# Minibinder variants against a Paenibacillus N-acetyltransferase domain-containing protein

The target was an N-acetyltransferase domain-containing protein from an unclassified Paenibacillus.

Target sequence: MYSAPMTVSHAREIARWSYAPPYDFYDMGEDDETVEELMRYTAVLKGDGLFGFYCLGSWAQVPAGRGLGYYREGSGAVDIGLGMNPEHAGRGEGKRFVSYVAAEAVRIASPSLLRLTVASFNLRAKKVYERLGFRVVGKFRSGTAEFEVMELLAREHFPAQTR

Starting binder sequence: MKKLKLLKVKKYKSAAPSGGYRISAYFEDEDGNEIKARDGFYFSDEDKTEEELFEAIKKLLEKINKQ

Structure prediction before any mutation:
């Protein structure tokens, strides 16, 4: 897996991804605004195809949680968000993908803490995050969905970045 | 040049892994230039229509212009 700049072609492809229920919660669509947002993110490639994408920072936050204080500045935390190509979902590659994104976040931002926010129904993703050592530290609602904030101490899991 | 006119509001499905909606607001300044507001305007009213959001932002803009 390797990171590449998001191209318009990548963004349009990602915007067309369709997930099996209940993960169709994450379906996007090709609105120009959605494609513009994706252009802010990083593509993850494997071979000559899209494997996923990620974002770092405030774009990875759920806005309702921001108003409730779940993303306090000055904590040394970096928020990560990631999405995997549905063609690769359910093939045992989730842990490898999340590990890759976490390592990239450490390399880019040198955080003391990695943070992510996941919808509570997404048990598949939560299991992957828990296996990597993420722990739930908060829970809140936004609209009809419930979200969990999870954290991982970066220095204990990625000591090579600190060299 | 403090006065802005609200042109349109777009509600769209966010690509953020949270899977929410985001809002873009477009303004016109007194010189006729189009200004796109950043996506931080609103995130908690996911059940409002674009028309409802337009009216809400328009009212907020009217209050700001009176200050």

All structures and effects of sequence changes were computational predictions rather than measurements.

## Variant 1

The binder edits Ala16Asn and Glu46Arg were predicted to be tolerated, with no real gain. Asn16 kept the backbone hydrogen bond to target Glu37 and added one to the backbone of target Gln61, while Arg46 made no lasting contact. The starting sequence remained the working design.

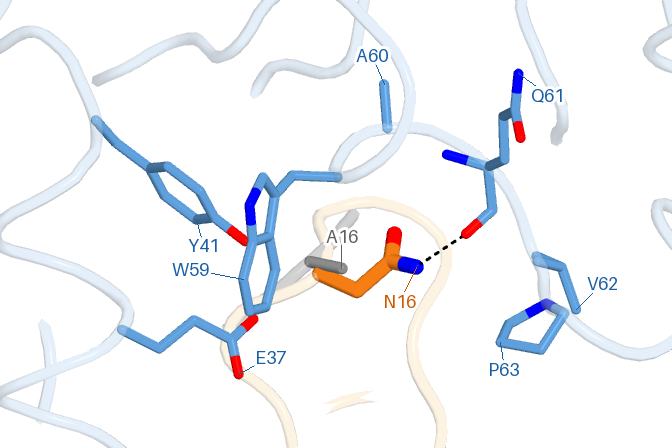
Ala16Asn near target Glu37 and Gln61, with the old side chain gray, the new one orange and target residues blue. The close-ups each come from a single predicted structure, whose polar contacts are dashed; the text goes by what most predictions agree on, which may be fewer bonds.

## Variant 2

Gly20Lys, Ala37Asp, Leu53Ile and Lys59Glu left the prediction about level and were not kept. None of the original residues had touched the target consistently, and the variant could not be placed reliably enough to interpret new contacts.

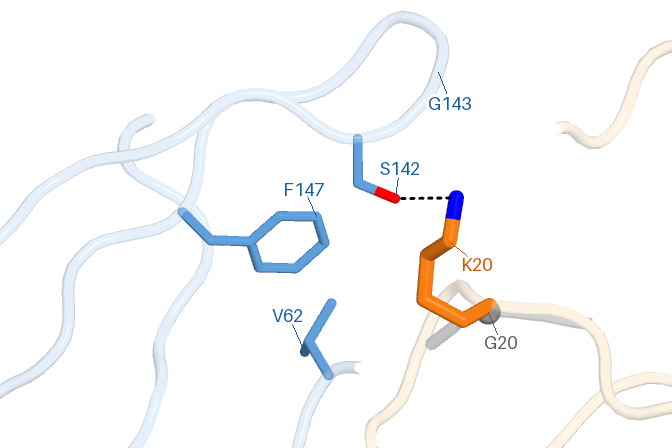
Gly20Lys with target Val62, Ser142 and Phe147.

## Variant 3

With Ala16Ser, Pro17Met and Tyr26Trp, the binder was predicted to bind better, and this became the working design. Pro17 had rested against target Gly81 and Leu82; Met17 lay against Leu82 and Gly83, where its flexible nonpolar chain may have fitted more closely. Ser16 preserved the backbone bond to target Glu37, and Trp26 traded a hydrogen bond with target Glu33 for packing. The three contributions could not be separated.

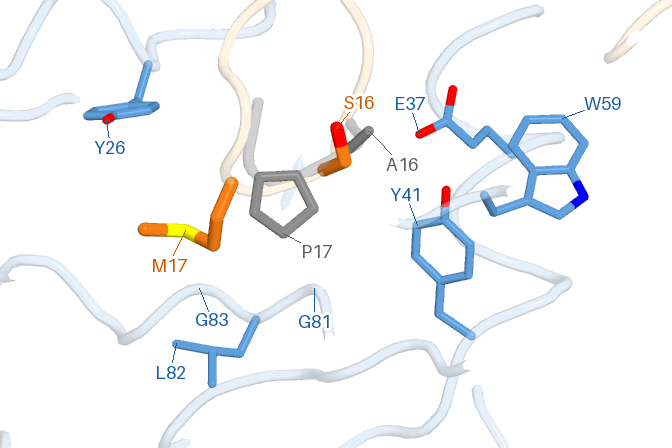
Pro17Met and Ala16Ser with target Glu37, Gly81, Leu82 and Gly83.

## Variant 4

Gly20Arg with Phe41Trp was predicted to be neutral and was not adopted. Unlike glycine, Arg20 reached the target, hydrogen bonding to the Ser142 backbone and lying against Phe147, but without evident benefit. Binder position 41 had no persistent contact before or after.

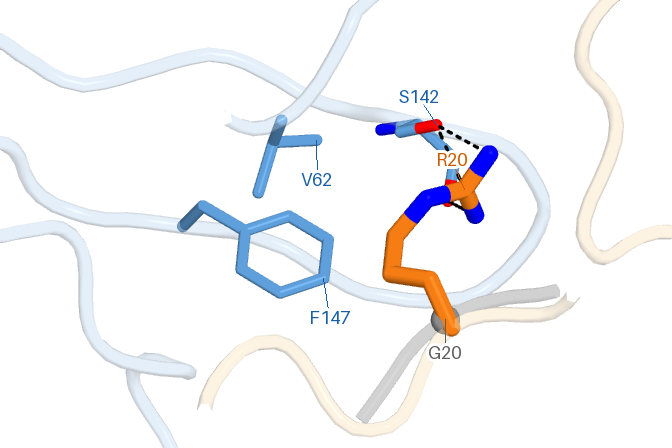
Gly20Arg with target Ser142 and Phe147.

## Variant 5

Gly19Ala, Gly20Arg, Arg38Met and Asp39Asn were together predicted to be advantageous, and all were carried forward. Arg38 had formed salt bridges with target Glu33 and Glu36 but sat near the like-charged target Arg40. Met38 packed against target Glu36 and Trp59, perhaps relieving that repulsion. Asn39 stayed against target Trp59 while its hydrogen bonding moved from that residue to Ser58 and Arg66. Ala19 grazed target Val62 and Pro63, and Arg20 now met target Phe25.

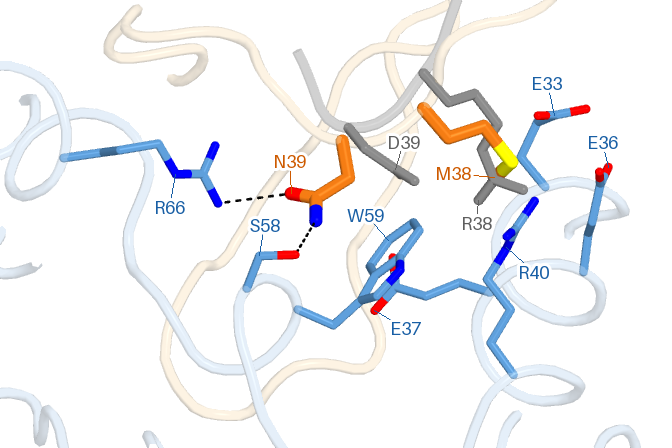
Arg38Met and Asp39Asn with target Glu36, Arg40, Ser58, Trp59 and Arg66.

## Variant 6

The variant carrying Ala15Leu and Glu46Asn came out behind in the prediction and was dropped. Ala15 had nestled against target Glu37, Leu38 and Tyr41. Leu15 reached target Met28 and Phe53 instead, and the backbone bonds from binder positions 15 and 16 to target Glu37 disappeared, suggesting that extra bulk displaced the loop. Asn46 gained a hydrogen bond to target Ser142.

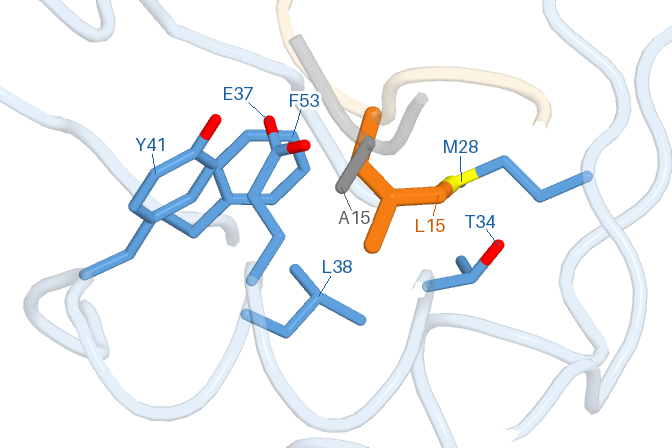
Ala15Leu with target Met28, Glu37, Leu38 and Phe53.

## Variant 7

Ala15Phe, Asn39Phe and Tyr42Gln were predicted to be severely damaging and were discarded. Phe15 entered a hydrophobic cluster including target Ile14, Trp17 and Phe53, but the loop again lost both backbone bonds to target Glu37. Phe39 gave up all of the asparagine's contacts, and Gln42 lost the packing against target Arg66 and Gly67. The added nonpolar contact apparently could not offset these losses.

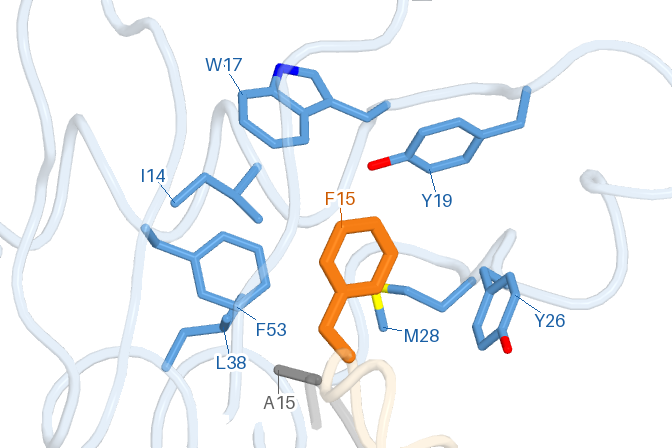
Ala15Phe with target Ile14, Trp17, Leu38 and Phe53.

## Variant 8

Lys13Gly, Arg20Trp and Met38Phe put the binder far behind in the prediction and were not retained. No reliable complex emerged, leaving the cause uncertain. Glycine removed the side chain that had lain against target Met28 and may have loosened the strand bonded to target Thr34.

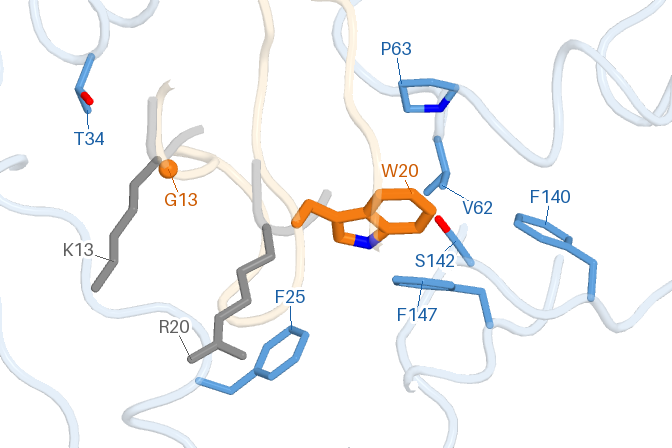
Lys13Gly and Arg20Trp, overlaid on the earlier pose, with target Phe25, Thr34 and Phe147.

## Variant 9

With Lys13Arg, Trp26Tyr, Asn39Glu and Glu46Lys, the binder was predicted to bind much more weakly, so the working design stood. Arg13 kept the lysine's contacts and added hydrogen bonds, Tyr26 bonded to target Glu33, and Lys46 only brushed the target. Glu39 exchanged bonds with target Ser58 and Arg66 for a salt bridge with Arg40, and binder Tyr12 lost its hydrogen bond to target Glu37. These mixed changes did not clearly explain so large a decline.

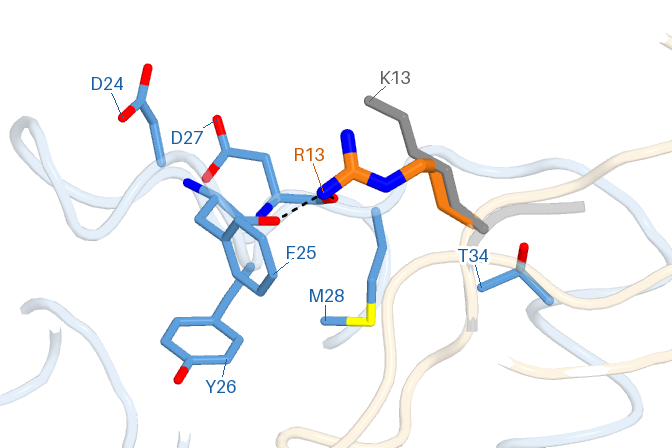
Lys13Arg with target Phe25, Asp27, Met28 and Thr34.

## Variant 10

Lys13Tyr, Ser14Arg and Phe41Val were predicted to be very harmful and were set aside. The binding arrangement was too uncertain to read. Ser14 had hydrogen bonded to target Glu37, and the much longer arginine may not have fitted there, although the other edits could equally have been responsible.

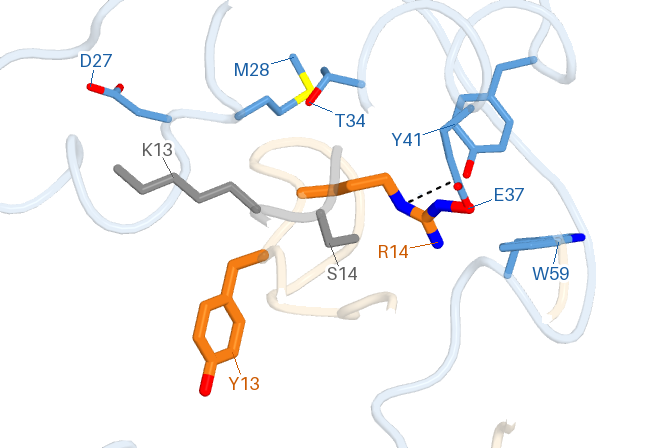
Ser14Arg and Lys13Tyr with target Met28, Thr34 and Glu37.

## Variant 11

Trp26Asn and Asn39Asp were predicted to be harmless but brought no gain, and neither was kept. Asp39 retained the contacts with target Ser58 and Trp59 and formed a salt bridge with Arg66, consistent with this site accepting either short polar residue. Asn26 lost the packing against target Glu33, which therefore seemed dispensable.

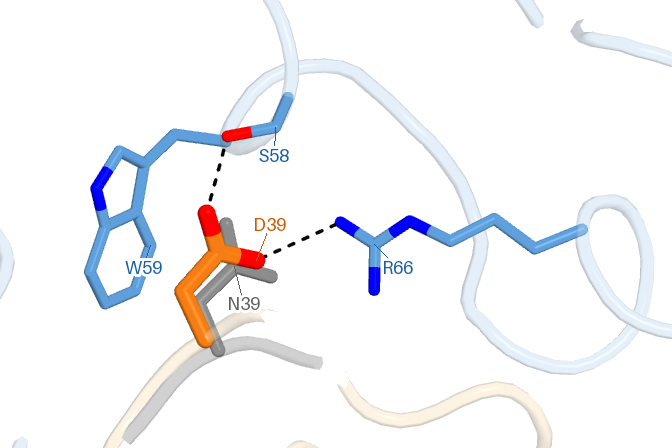
Asn39Asp with target Ser58, Trp59 and Arg66.

## Variant 12

Predicted binding was much worse with Arg22Gln and Asn39Leu, and the pair was not adopted. Arg22 had formed a salt bridge with target Glu37 and bonded to the backbones of target Trp59 and Gln61, whereas Gln22 hardly reached the surface. Leu39, whose side chain cannot hydrogen bond, lost its hold on target Ser58, Trp59 and Arg66. Either loss might have accounted for the result.

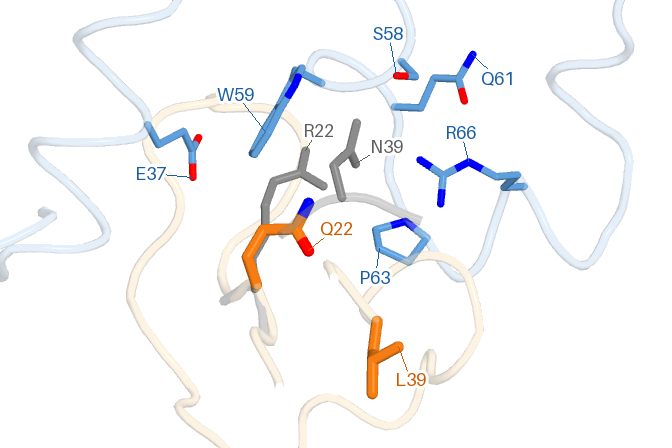
Arg22Gln and Asn39Leu with target Glu37, Ser58, Trp59 and Arg66.

## Variant 13

Ser24His and Tyr42Glu made little difference to the prediction, and the working design was unchanged. His24 preserved the hydrogen bond to target Glu33, and Glu42 lay against target Arg66 and Gly67 as tyrosine had, suggesting that the aromatic ring was unnecessary.

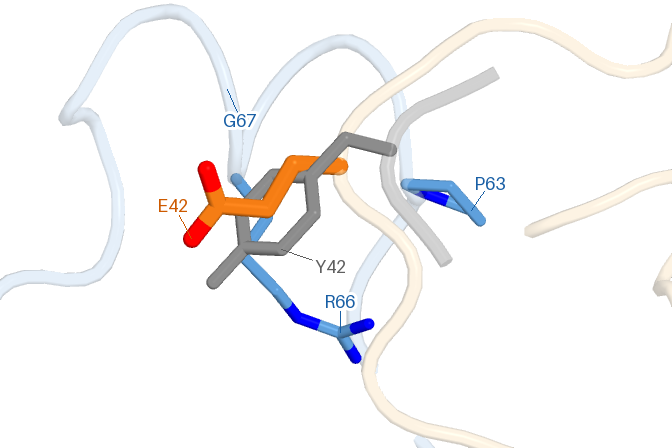
Tyr42Glu with target Pro63, Arg66 and Gly67.

## Variant 14

The combination of Arg22Tyr, Trp26Phe, Met38Ala and Asn39Arg was predicted to be highly damaging and was discarded. It gave no dependable model of the complex. Arg39 might have been repelled by target Arg66, and Ala38 offered less surface to target Trp59, but both explanations were conjectural.

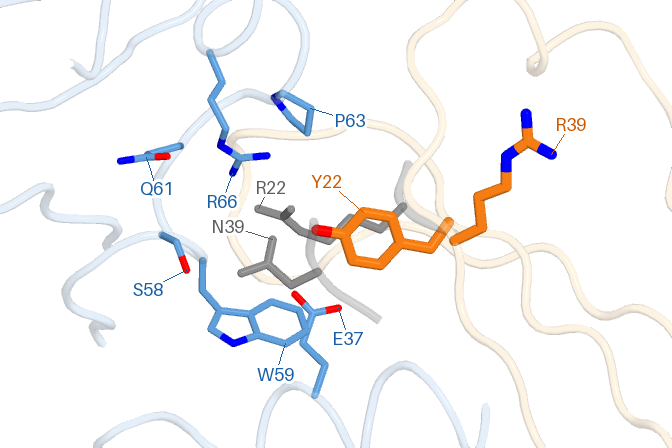
Arg22Tyr and Asn39Arg with target Glu37, Trp59 and Arg66.

## Variant 15

Phe41Trp and Ala56Ile were predicted to be helpful and entered the working design. Trp41 kept the same backbone hydrogen bond to target Arg66, and position 56, in the binder's helix, remained out of steady contact. The contacts did not explain the gain; better packing within the binder was one possibility.

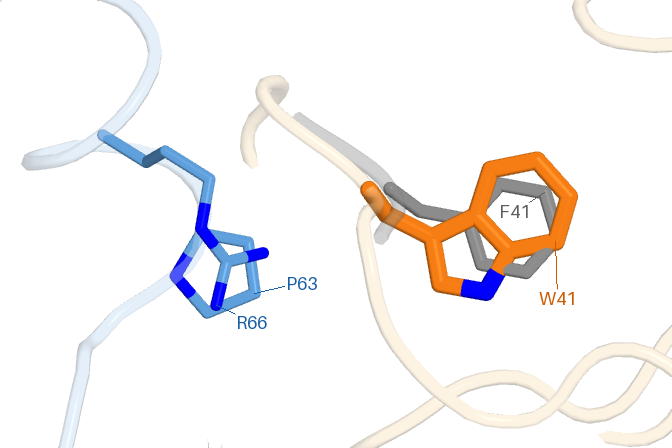
Phe41Trp with target Pro63 and Arg66.

## Variant 16

Tyr12Asn, Ser16Leu, Arg20Phe and Ser44Tyr were predicted to make the binder bind far more weakly and were dropped. The binder shifted as Leu16 settled against target Tyr41, Phe53 and Leu82, and Phe20 moved from target Phe25 toward Phe147. Positions 12 and 16 lost their bonds to target Glu37, and Tyr44 lost the serine's bonds to target Ser142 and Gly143. New hydrophobic contacts again seemed a poor exchange for polar anchors.

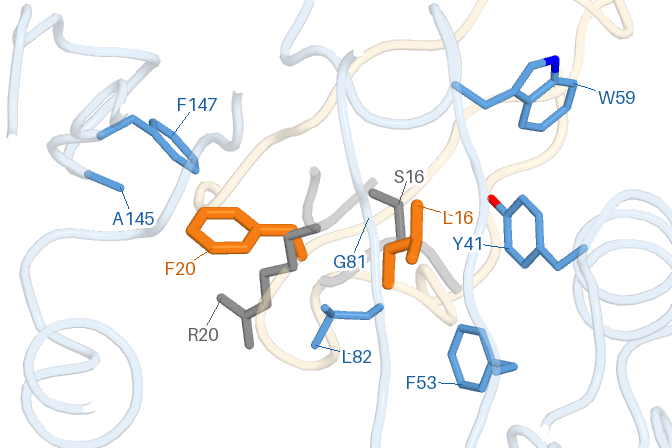
Ser16Leu and Arg20Phe with target Tyr41, Phe53, Leu82 and Phe147.

## Variant 17

With Arg22Gln and Tyr42Ser, the binder came out ahead in the prediction and became the working design. Both new residues touched the target only lightly, while binder Ser18 gained packing against target Ala60. Removing Arg22 sacrificed the salt bridge with target Glu37 but may have relieved repulsion from target Arg66. Since Gln22 was acceptable here, Asn39Leu became the likelier cause of the decline in variant 12.

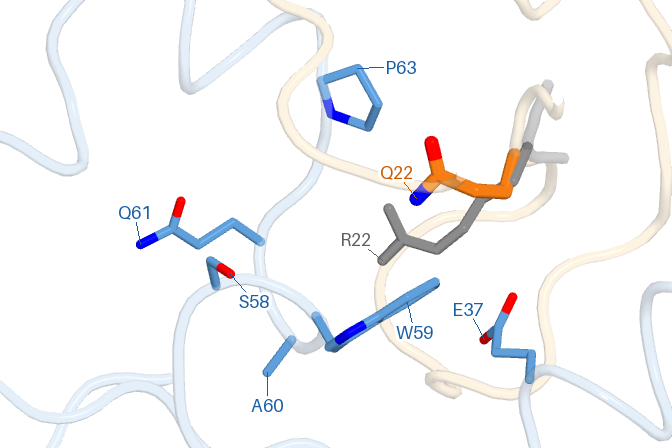
Arg22Gln with target Glu37, Trp59 and Pro63.

## Variant 18

Ala15Glu, Ala19Arg and Ser44Asn were predicted to be strongly harmful and were not kept. The binder could not be positioned with confidence. Glu15 would have brought bulk and negative charge beside target Glu37 and Leu38, a plausible cause, though the edits also altered residues contacting target Val62 and Ser142.

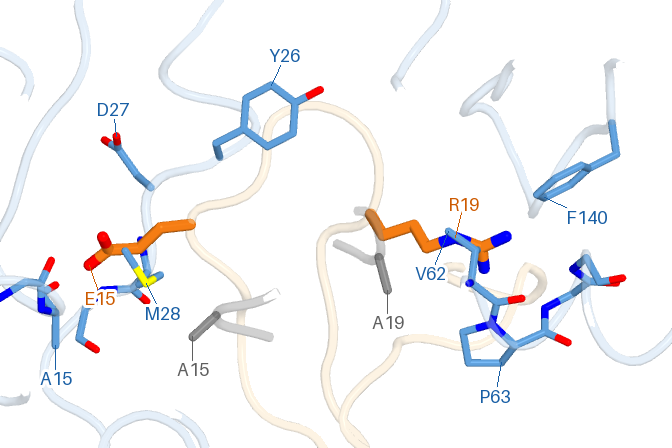
Ala15Glu and Ala19Arg, overlaid on the earlier pose, with target Met28, Val62 and Pro63.

## Final design and target preferences

Variant 17 was the best overall. It came out far ahead of the start in the prediction, with a confidently modelled interface.

Final binder sequence: MKKLKLLKVKKYKSASMSARYQISAWFEDEDGNEIKAMNGWSFSDEDKTEEELFEIIKKLLEKINKQ

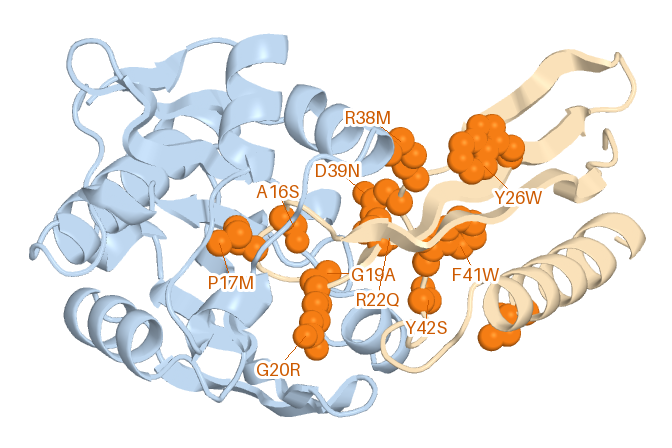
The final complex, with the target pale blue, the binder pale orange and side chains that differ from the start as orange spheres.

The predictions favored keeping binder residues 12 to 16 anchored to the target helix bearing Thr34 and Glu37. Tyr12 and Ser14 hydrogen bonded to target Glu37, Lys13 lay against target Met28, and small residues at 15 and 16 preserved backbone bonds to target Glu37. Nonpolar side chains appeared to suit position 17, where methionine met target Tyr19, Phe53 and Leu82, and position 38, beside target Trp59. Position 39 favored asparagine or aspartate facing target Ser58 and Arg66, while Ser44 held the target loop at Ser142 and Gly143. Positions 24, 26 and 42 were more permissive, and Arg22 was not required.

The predictions argued against enlarging Ala15, placing long or hydrophobic residues at 39, and pursuing hydrophobic contact at the expense of the bonds to target Glu37. Because every variant combined several edits, these preferences remained inferences.